Biochemist: A leucine on one of the target's helices sits among the binder's aromatic and aliphatic side chains. The target is 7,8-dihydroneopterin aldolase from Kaistia: MTDRIFINDLRFFGFHGVLPEEAVLGQRFRVDITAELDLAEAGRTDDLTKTVHYGEMAVLIEEIGRTHRYKLIEALAEAIAKAVFETYPPVERLTVRVTKPEAPVPLATGVISIEIERERPRD

The starting design is a 92-residue minibinder: GSELREEYERRLREVGIELSDDEDEEIELTAEQLDRLAEILADVFVPPEERQKIYESLRRYFRRMIHPETGSKRLSVEQLRGYAEGMERARQ

Modelled complex:
């Protein structure tokens, strides 16, 4: 059984997308993540050193989303996962969902998202 | 800088598009208003010699968004302001 940290509804304006106009004009994005790690010691001891700095993690993710440019939101999600694993050793598994609420498609309703799930790379 | 964004927002008001302080507010734009949006972005931010080409590109892009049942698209205030920021950046 693995405890979780959720960072939901992280919003930023970004320039990801395959269309040239997306790269120039930009659009809104949302990221939701679930980080799996053991939180038992932090909870038992009230010790900040026994968890991860999830405020800092949220800022890192937002900065990647705002400042990086990818054609595919799948690539953005991979970059977020890589950065989280590299920065926060206690995180064992990460779920990353990236949403384009205003994607340039002619649809009445619906919101386009992708979601990946990754385990910490071994060795 | 701010002069171009003020002109952009002024031109938007002339075609019925008012940008409030609520960035999450969505504004429904007709196909005609989207054509005007493309024209305004090109006129305000693009040098004369590139205007027609950029206008045509933006017009095609916005037309891809038109909702088939309503003939319109809802865009947030944040999105509409972001277009100006993106165009200003591209000028650099």
């Amino acid at each position: 059984m693995t405890d979780r940290i959720f960072i939901n509804d992280l919003r930023f304006f970004g320039f990801h997308g395959v269309l040239p106009e997306e790269a120039v004009l930009g659009q809104r994005f949302r990221v939701d993540i679930t980080a799996e790690l053991d939180l038992a010691e932090a909870g038992r001891t009230d010790d900040l050193t026994k968890t991860v700095h999830y405020g800092e993690m949220a800022v890192l993710i937002e900065e990647i989303g705002r400042t990086h440019r990818y054609k595919l939101i799948e690539a953005l999600a991979e970059a977020i996962a890589k950065a989280v694993f590299e920065t926060y050793p206690p995180v064992e598994r990460l779920t990353v969902r990236v949403t384009k609420p205003e994607a340039p498609v002619p649809l009445a309703t619906g919101v386009i998202s992708i979601e990946i799930e990754r385990e910490r790379p071994r060795d | 800088g701010s002069e171009l964004r003020e002109e952009y927002e002024r031109r938007l008001r002339e075609v019925g598009i008012e940008l409030s302080d609520d960035e999450d507010e969505e504004i429904e734009l007709t196909a005609e208003q989207l054509d005007r949006l493309a024209e305004i972005l090109a006129d305000v931010f693009v040098p004369p010699e590139e205007r027609q080409k950029i206008y045509e590109s933006l017009r095609r892009y916005f037309r891809r968004m038109i909702h088939p049942e309503t003939g319109s698209k809802r865009l947030s205030v944040e999105q509409l302001r972001g277009y100006a920021e993106g165009m200003e950046r591209a000028r650099q």

Structural biologist: That leucine is target L25. Every structure and binding outcome here is predicted, with nothing measured. Each candidate makes changes to the template, the best binder so far, and replaces it only by doing better.

Biochemist: Give me a call on Q to R at position 79 with M to F at position 87: keep, cut, or indifferent?

Structural biologist: Cut; predicted binding worsens. In the binder's fourth helix, R79 gains a salt bridge to target E102 but loses the hydrogen bond to target G26, while F87 adds target V24. Binder S76 loses its backbone bond to E102, so the losses may outweigh the gains.

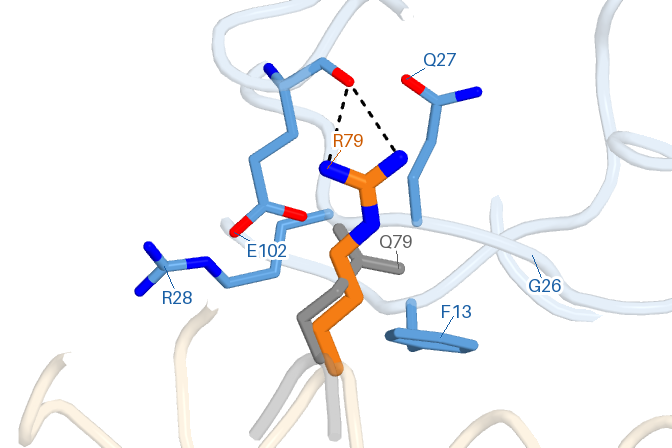
Q to R at position 79 near target G26 and E102, with the old side chain gray, the new orange and target residues blue. Each close-up shows one of several predicted models, with close polar atoms joined by dashes; only those that persist from model to model count as bonds in the text.

Biochemist: Verdict on H to I at position 67 with K to R at position 73?

Structural biologist: Beneficial, as modelled; this becomes the template. Loop residue I67 trades a hydrogen bond to target A108 for packing against P106. On the binder's second strand, lysine only grazes the target, whereas arginine hydrogen-bonds to the backbone of E102, A103 and V105. Either change could be responsible.

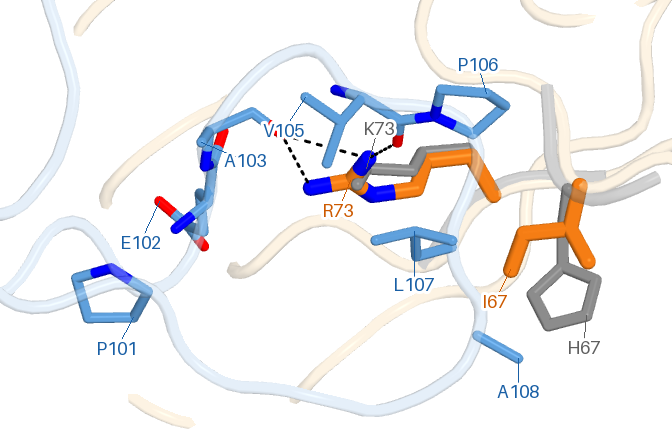
H to I at position 67 and K to R at position 73, along target P101 to A108.

Biochemist: Should I prioritize R to G at position 64 with R to L at position 89?

Structural biologist: No particular reason; predicted binding is about unchanged. Position 64, in the third helix, lets go of target L19, and 89 nearly leaves target F15, suggesting both contacts are dispensable.

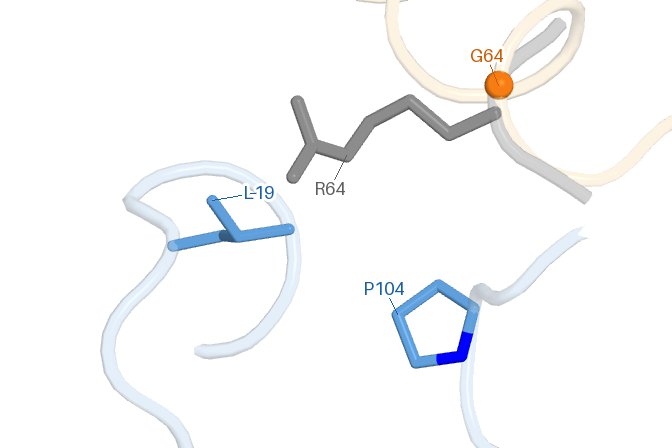
R to G at position 64, near target L19 and P104.

Biochemist: Tell me if R to I at position 64 with G to I at position 86 compromises binding.

Structural biologist: Yes, severely in the prediction, which finds no reliable bound arrangement. Binder G86 lies close to target F15 and V24, so isoleucine might crowd them, but there are no new contacts to check.

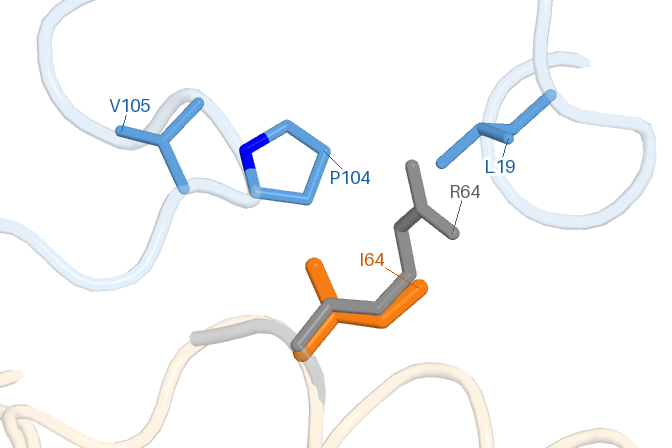
R to I at position 64, with target L19, P104 and V105.

Biochemist: I need a binder at least as good as the template. Does S to H at position 76 with G to V at position 86 clear that bar?

Structural biologist: No, it is predicted to fall far short. H76 still hydrogen-bonds to target R28 and E102 but lacks serine's backbone bond. V86 presses against target F13, F15 and L25, while binder P68, R73 and R89 lose contacts. The added bulk may shift the binder.

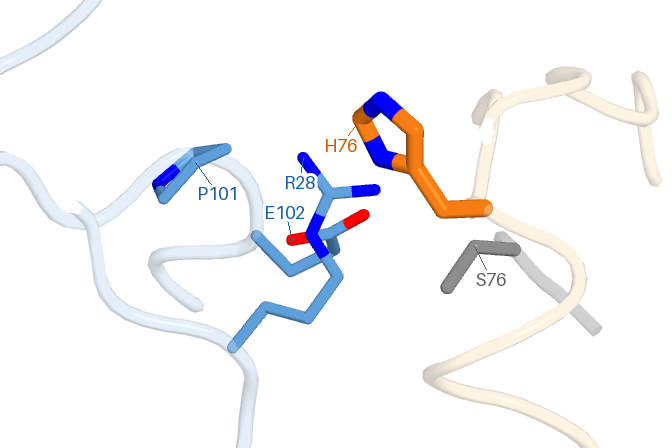
S to H at position 76, near target R28 and E102.

Biochemist: What does I to L at position 67 with L to E at position 75 do to affinity?

Structural biologist: Lowers it, as computed. L67 retains target P106, L107 and A108, but binder P68 slips off P106. E75 makes no stable contact where leucine brushes target E102; repulsion between the acids may contribute.

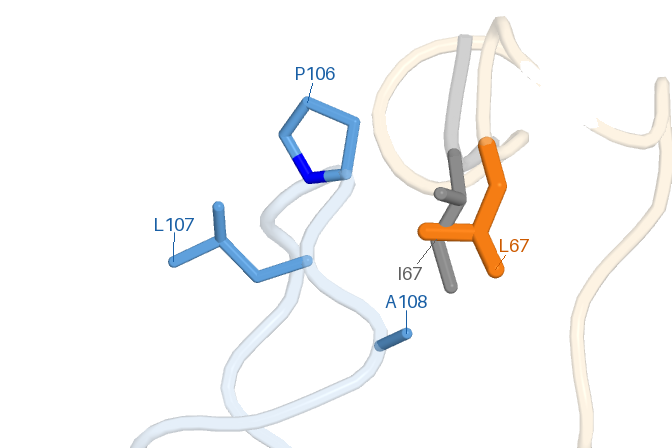
I to L at position 67, beside target P106, L107 and A108.

Biochemist: Keep, cut, or indifferent on D to L at position 24 with M to R at position 87?

Structural biologist: Cut; modelled binding weakens. Leucine cannot form the loop aspartate's salt bridges to target R11 and R28. R87 still meets target L25 and adds V24, but brings charge to a nonpolar patch. Both could hurt.

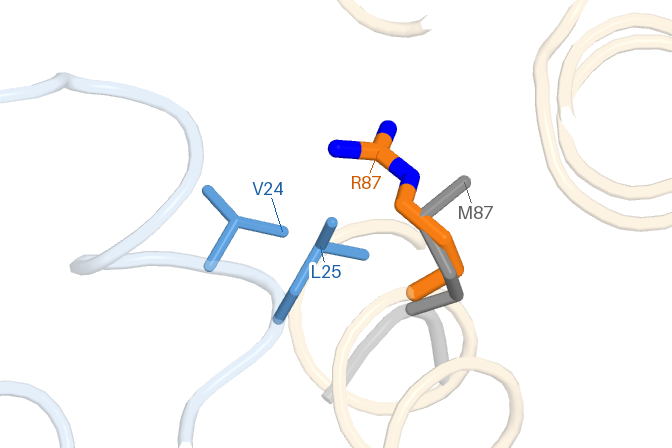
M to R at position 87, beside target V24 and L25.

Biochemist: Your verdict on E to L at position 23 with Y to H at position 83?

Structural biologist: Predicted to be beneficial, so both enter the template. Position 23 still only skims target R28, and the smaller ring at 83 still rests on target L25. The contacts don't explain the gain.

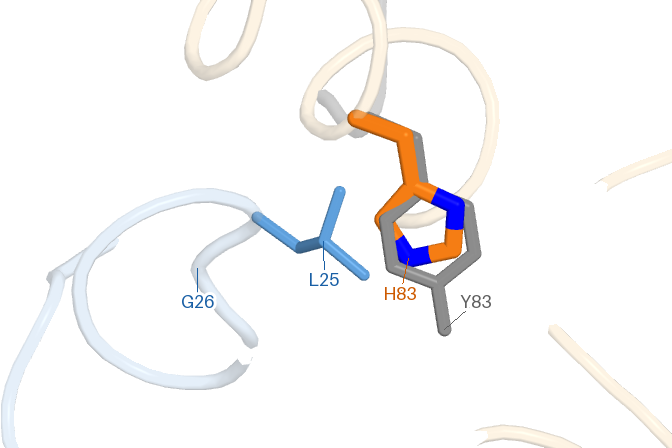
Y to H at position 83, near target L25 and G26.

Biochemist: Is R to K at position 64 with E to K at position 78 one to prioritize?

Structural biologist: No; expected binding falls sharply. K64 keeps target L19. K78 adds target F13 but reverses the charge beside target R28, which loses its hydrogen bond to binder S76. Since 64 appears to tolerate even glycine, I suspect the reversal.

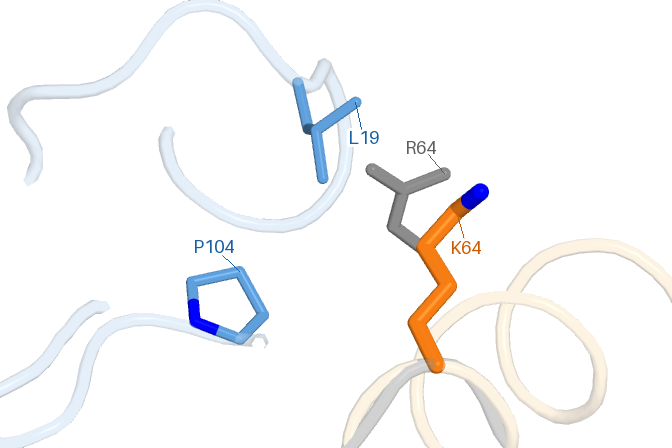
R to K at position 64, near target L19 and P104.

Biochemist: Does S to T at position 57 with I to R at position 67 compromise binding?

Structural biologist: Yes, badly, by prediction. T57 touches target E21 without serine's hydrogen bond. R67 keeps target A108 but loses P106 and L107, a nonpolar stretch that probably suits isoleucine better. New salt bridges elsewhere don't compensate.

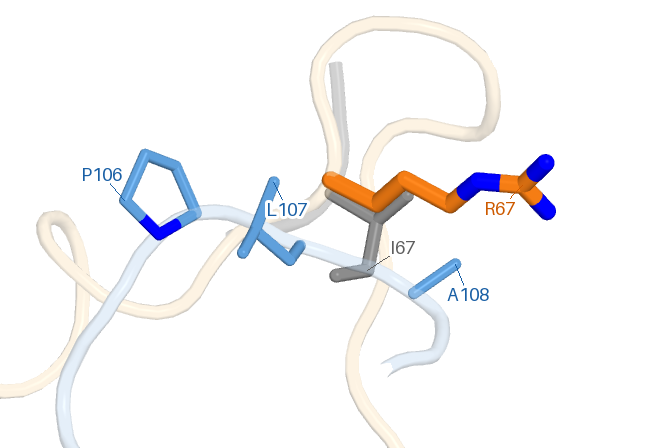
I to R at position 67, with target P106, L107 and A108.

Biochemist: Does R to Y at position 73 with R to V at position 89 at least match the template?

Structural biologist: No, its predicted binding is far weaker. Y73 bonds to the target backbone at A103 but no longer V105, V89 leaves target F15, and binder P68 loses target P106. With leucine apparently tolerated at 89, losing the hydrogen-bond donors of R73 seems the likelier cause.

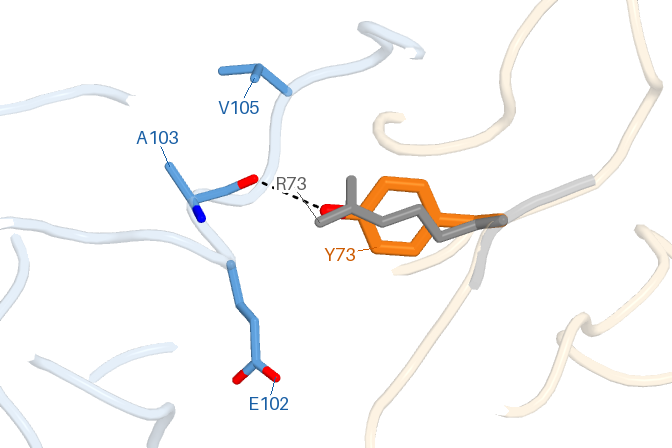
R to Y at position 73, near target E102, A103 and V105.

Biochemist: How does affinity respond to D to E at position 24 with L to R at position 41?

Structural biologist: Computed affinity drops steeply. The longer acid pairs with target R11 instead of R28. R41, in the second helix, puts charge near target L25, which binder F62 stops touching. Binder S76 also loses its bond to R28. Either change might unsettle the fit.

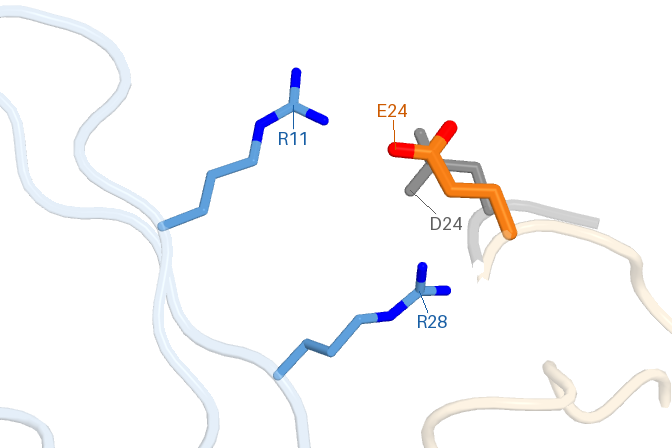
D to E at position 24, with target R11 and R28.

Biochemist: Your call on I to T at position 66 with Q to T at position 79?

Structural biologist: Keep; predicted binding improves, making this the template. Position 66 stays at the fringe of target P106. T79 gives up target G26 and Q27 to pack against F13 and hydrogen-bond to E102. Binder S76 gains a backbone bond to E102, though binder I67 loses P106. The shorter side chain at 79 may let the strand settle closer.

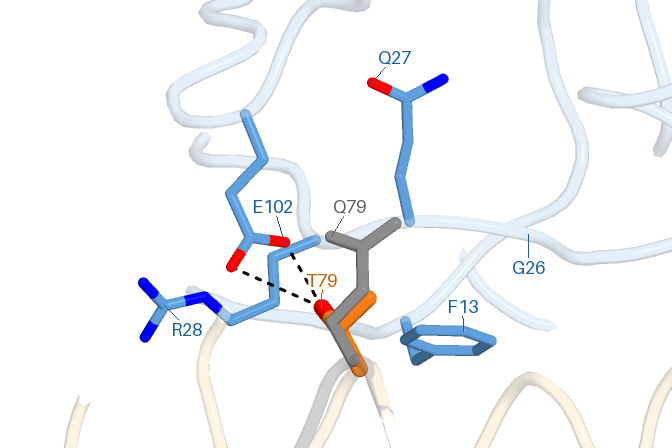
Q to T at position 79, among target F13, G26, Q27 and E102.

Biochemist: Verdict on H to I at position 83 with A to M at position 90?

Structural biologist: Neutral, as modelled, so the template stands. I83 covers target L25 as histidine does, suggesting a ring is optional. M90 reaches target V24 more fully, without evident benefit.

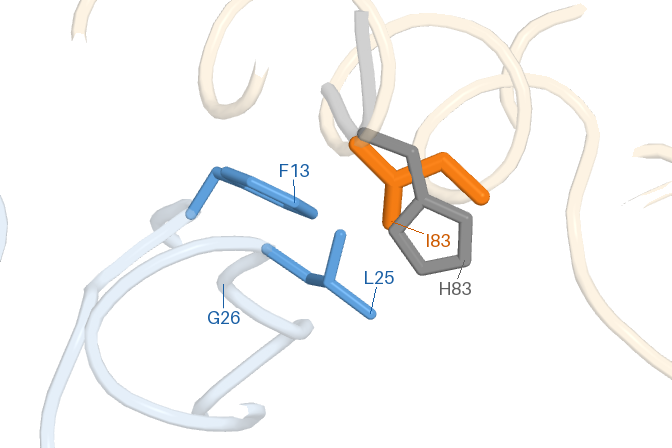
H to I at position 83, near target F13, L25 and G26.

Biochemist: Should I prioritize Y to L at position 61 with T to L at position 66?

Structural biologist: No; predicted binding falls a long way. From the third helix, Y61 spans target L19, E21, E22, L25 and P104, while leucine reaches only E21 and P104. Position 66 remains peripheral, so the missing ring is the likelier explanation.

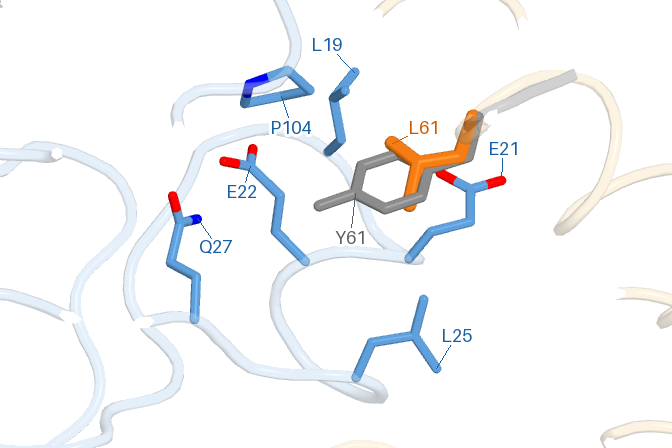
Y to L at position 61, among target L19, E21, E22, L25 and P104.

Biochemist: Tell me if S to N at position 57 with H to W at position 83 compromises binding.

Structural biologist: No, modelled binding is intact, though no better. N57 loses the hydrogen bond to target E21. W83 keeps target L25 and bonds to the G26 backbone, while binder T79 loses packing. These effects may cancel.

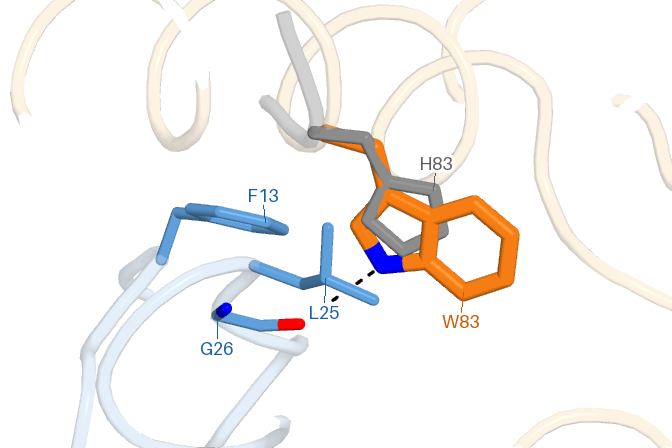
H to W at position 83, near target F13, L25 and G26.

Biochemist: Is I to M at position 67 with T to D at position 79 at least as good as the template?

Structural biologist: No, it is predicted to be much worse. M67 preserves the loop's packing. D79 forms a salt bridge with target R28 but sits beside the like charge of E102. Binder D24 loses R28 and binder S76 loses its bonds to E102, consistent with competition and repulsion.

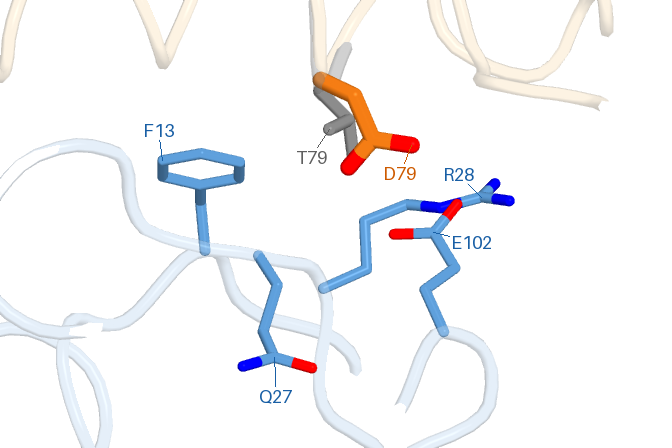
T to D at position 79, near target R28 and E102.

Biochemist: What does M to F at position 65 with R to T at position 73 do to affinity?

Structural biologist: Lowers it, in the prediction. F65 meets target P104 just as methionine does. T73 loses all steady contact, probably being too short to reach the target backbone.

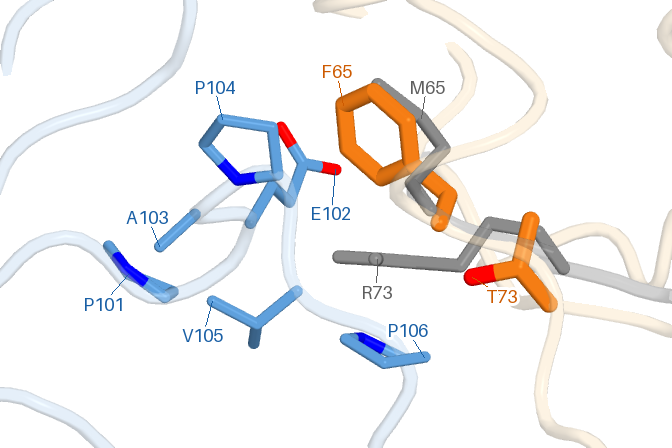
M to F at position 65 and R to T at position 73, along target P101 to P106.

Biochemist: Which design comes out best, and what does this target want?

Structural biologist: The current template, predicted to bind far better than the start, carries L23, T66, I67, R73, T79 and H83: GSELREEYERRLREVGIELSDDLDEEIELTAEQLDRLAEILADVFVPPEERQKIYESLRRYFRRMTIPETGSRRLSVETLRGHAEGMERARQ

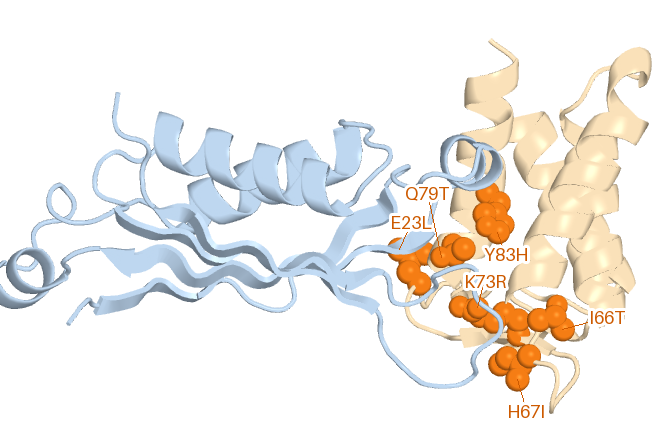
The final complex, with the target pale blue, the binder pale orange and side chains that differ from the start as orange spheres.

Structural biologist: Changes come in pairs, so individual preferences are inferences. The predictions favor a broad aromatic at binder position 61, with L58, F62 and M87 enclosing target L25; position 83 accepts several shapes. Along the target loop from E102 to A108, they favor isoleucine at 67 for packing, arginine at 73 for backbone hydrogen bonds, and small hydroxyl side chains at 76 and 79. Near target R28, they favor aspartate at 24 and glutamate at 78. They disfavor bulk at 86, either charge at 79, and positive charge at 67, 78 or beside target L25.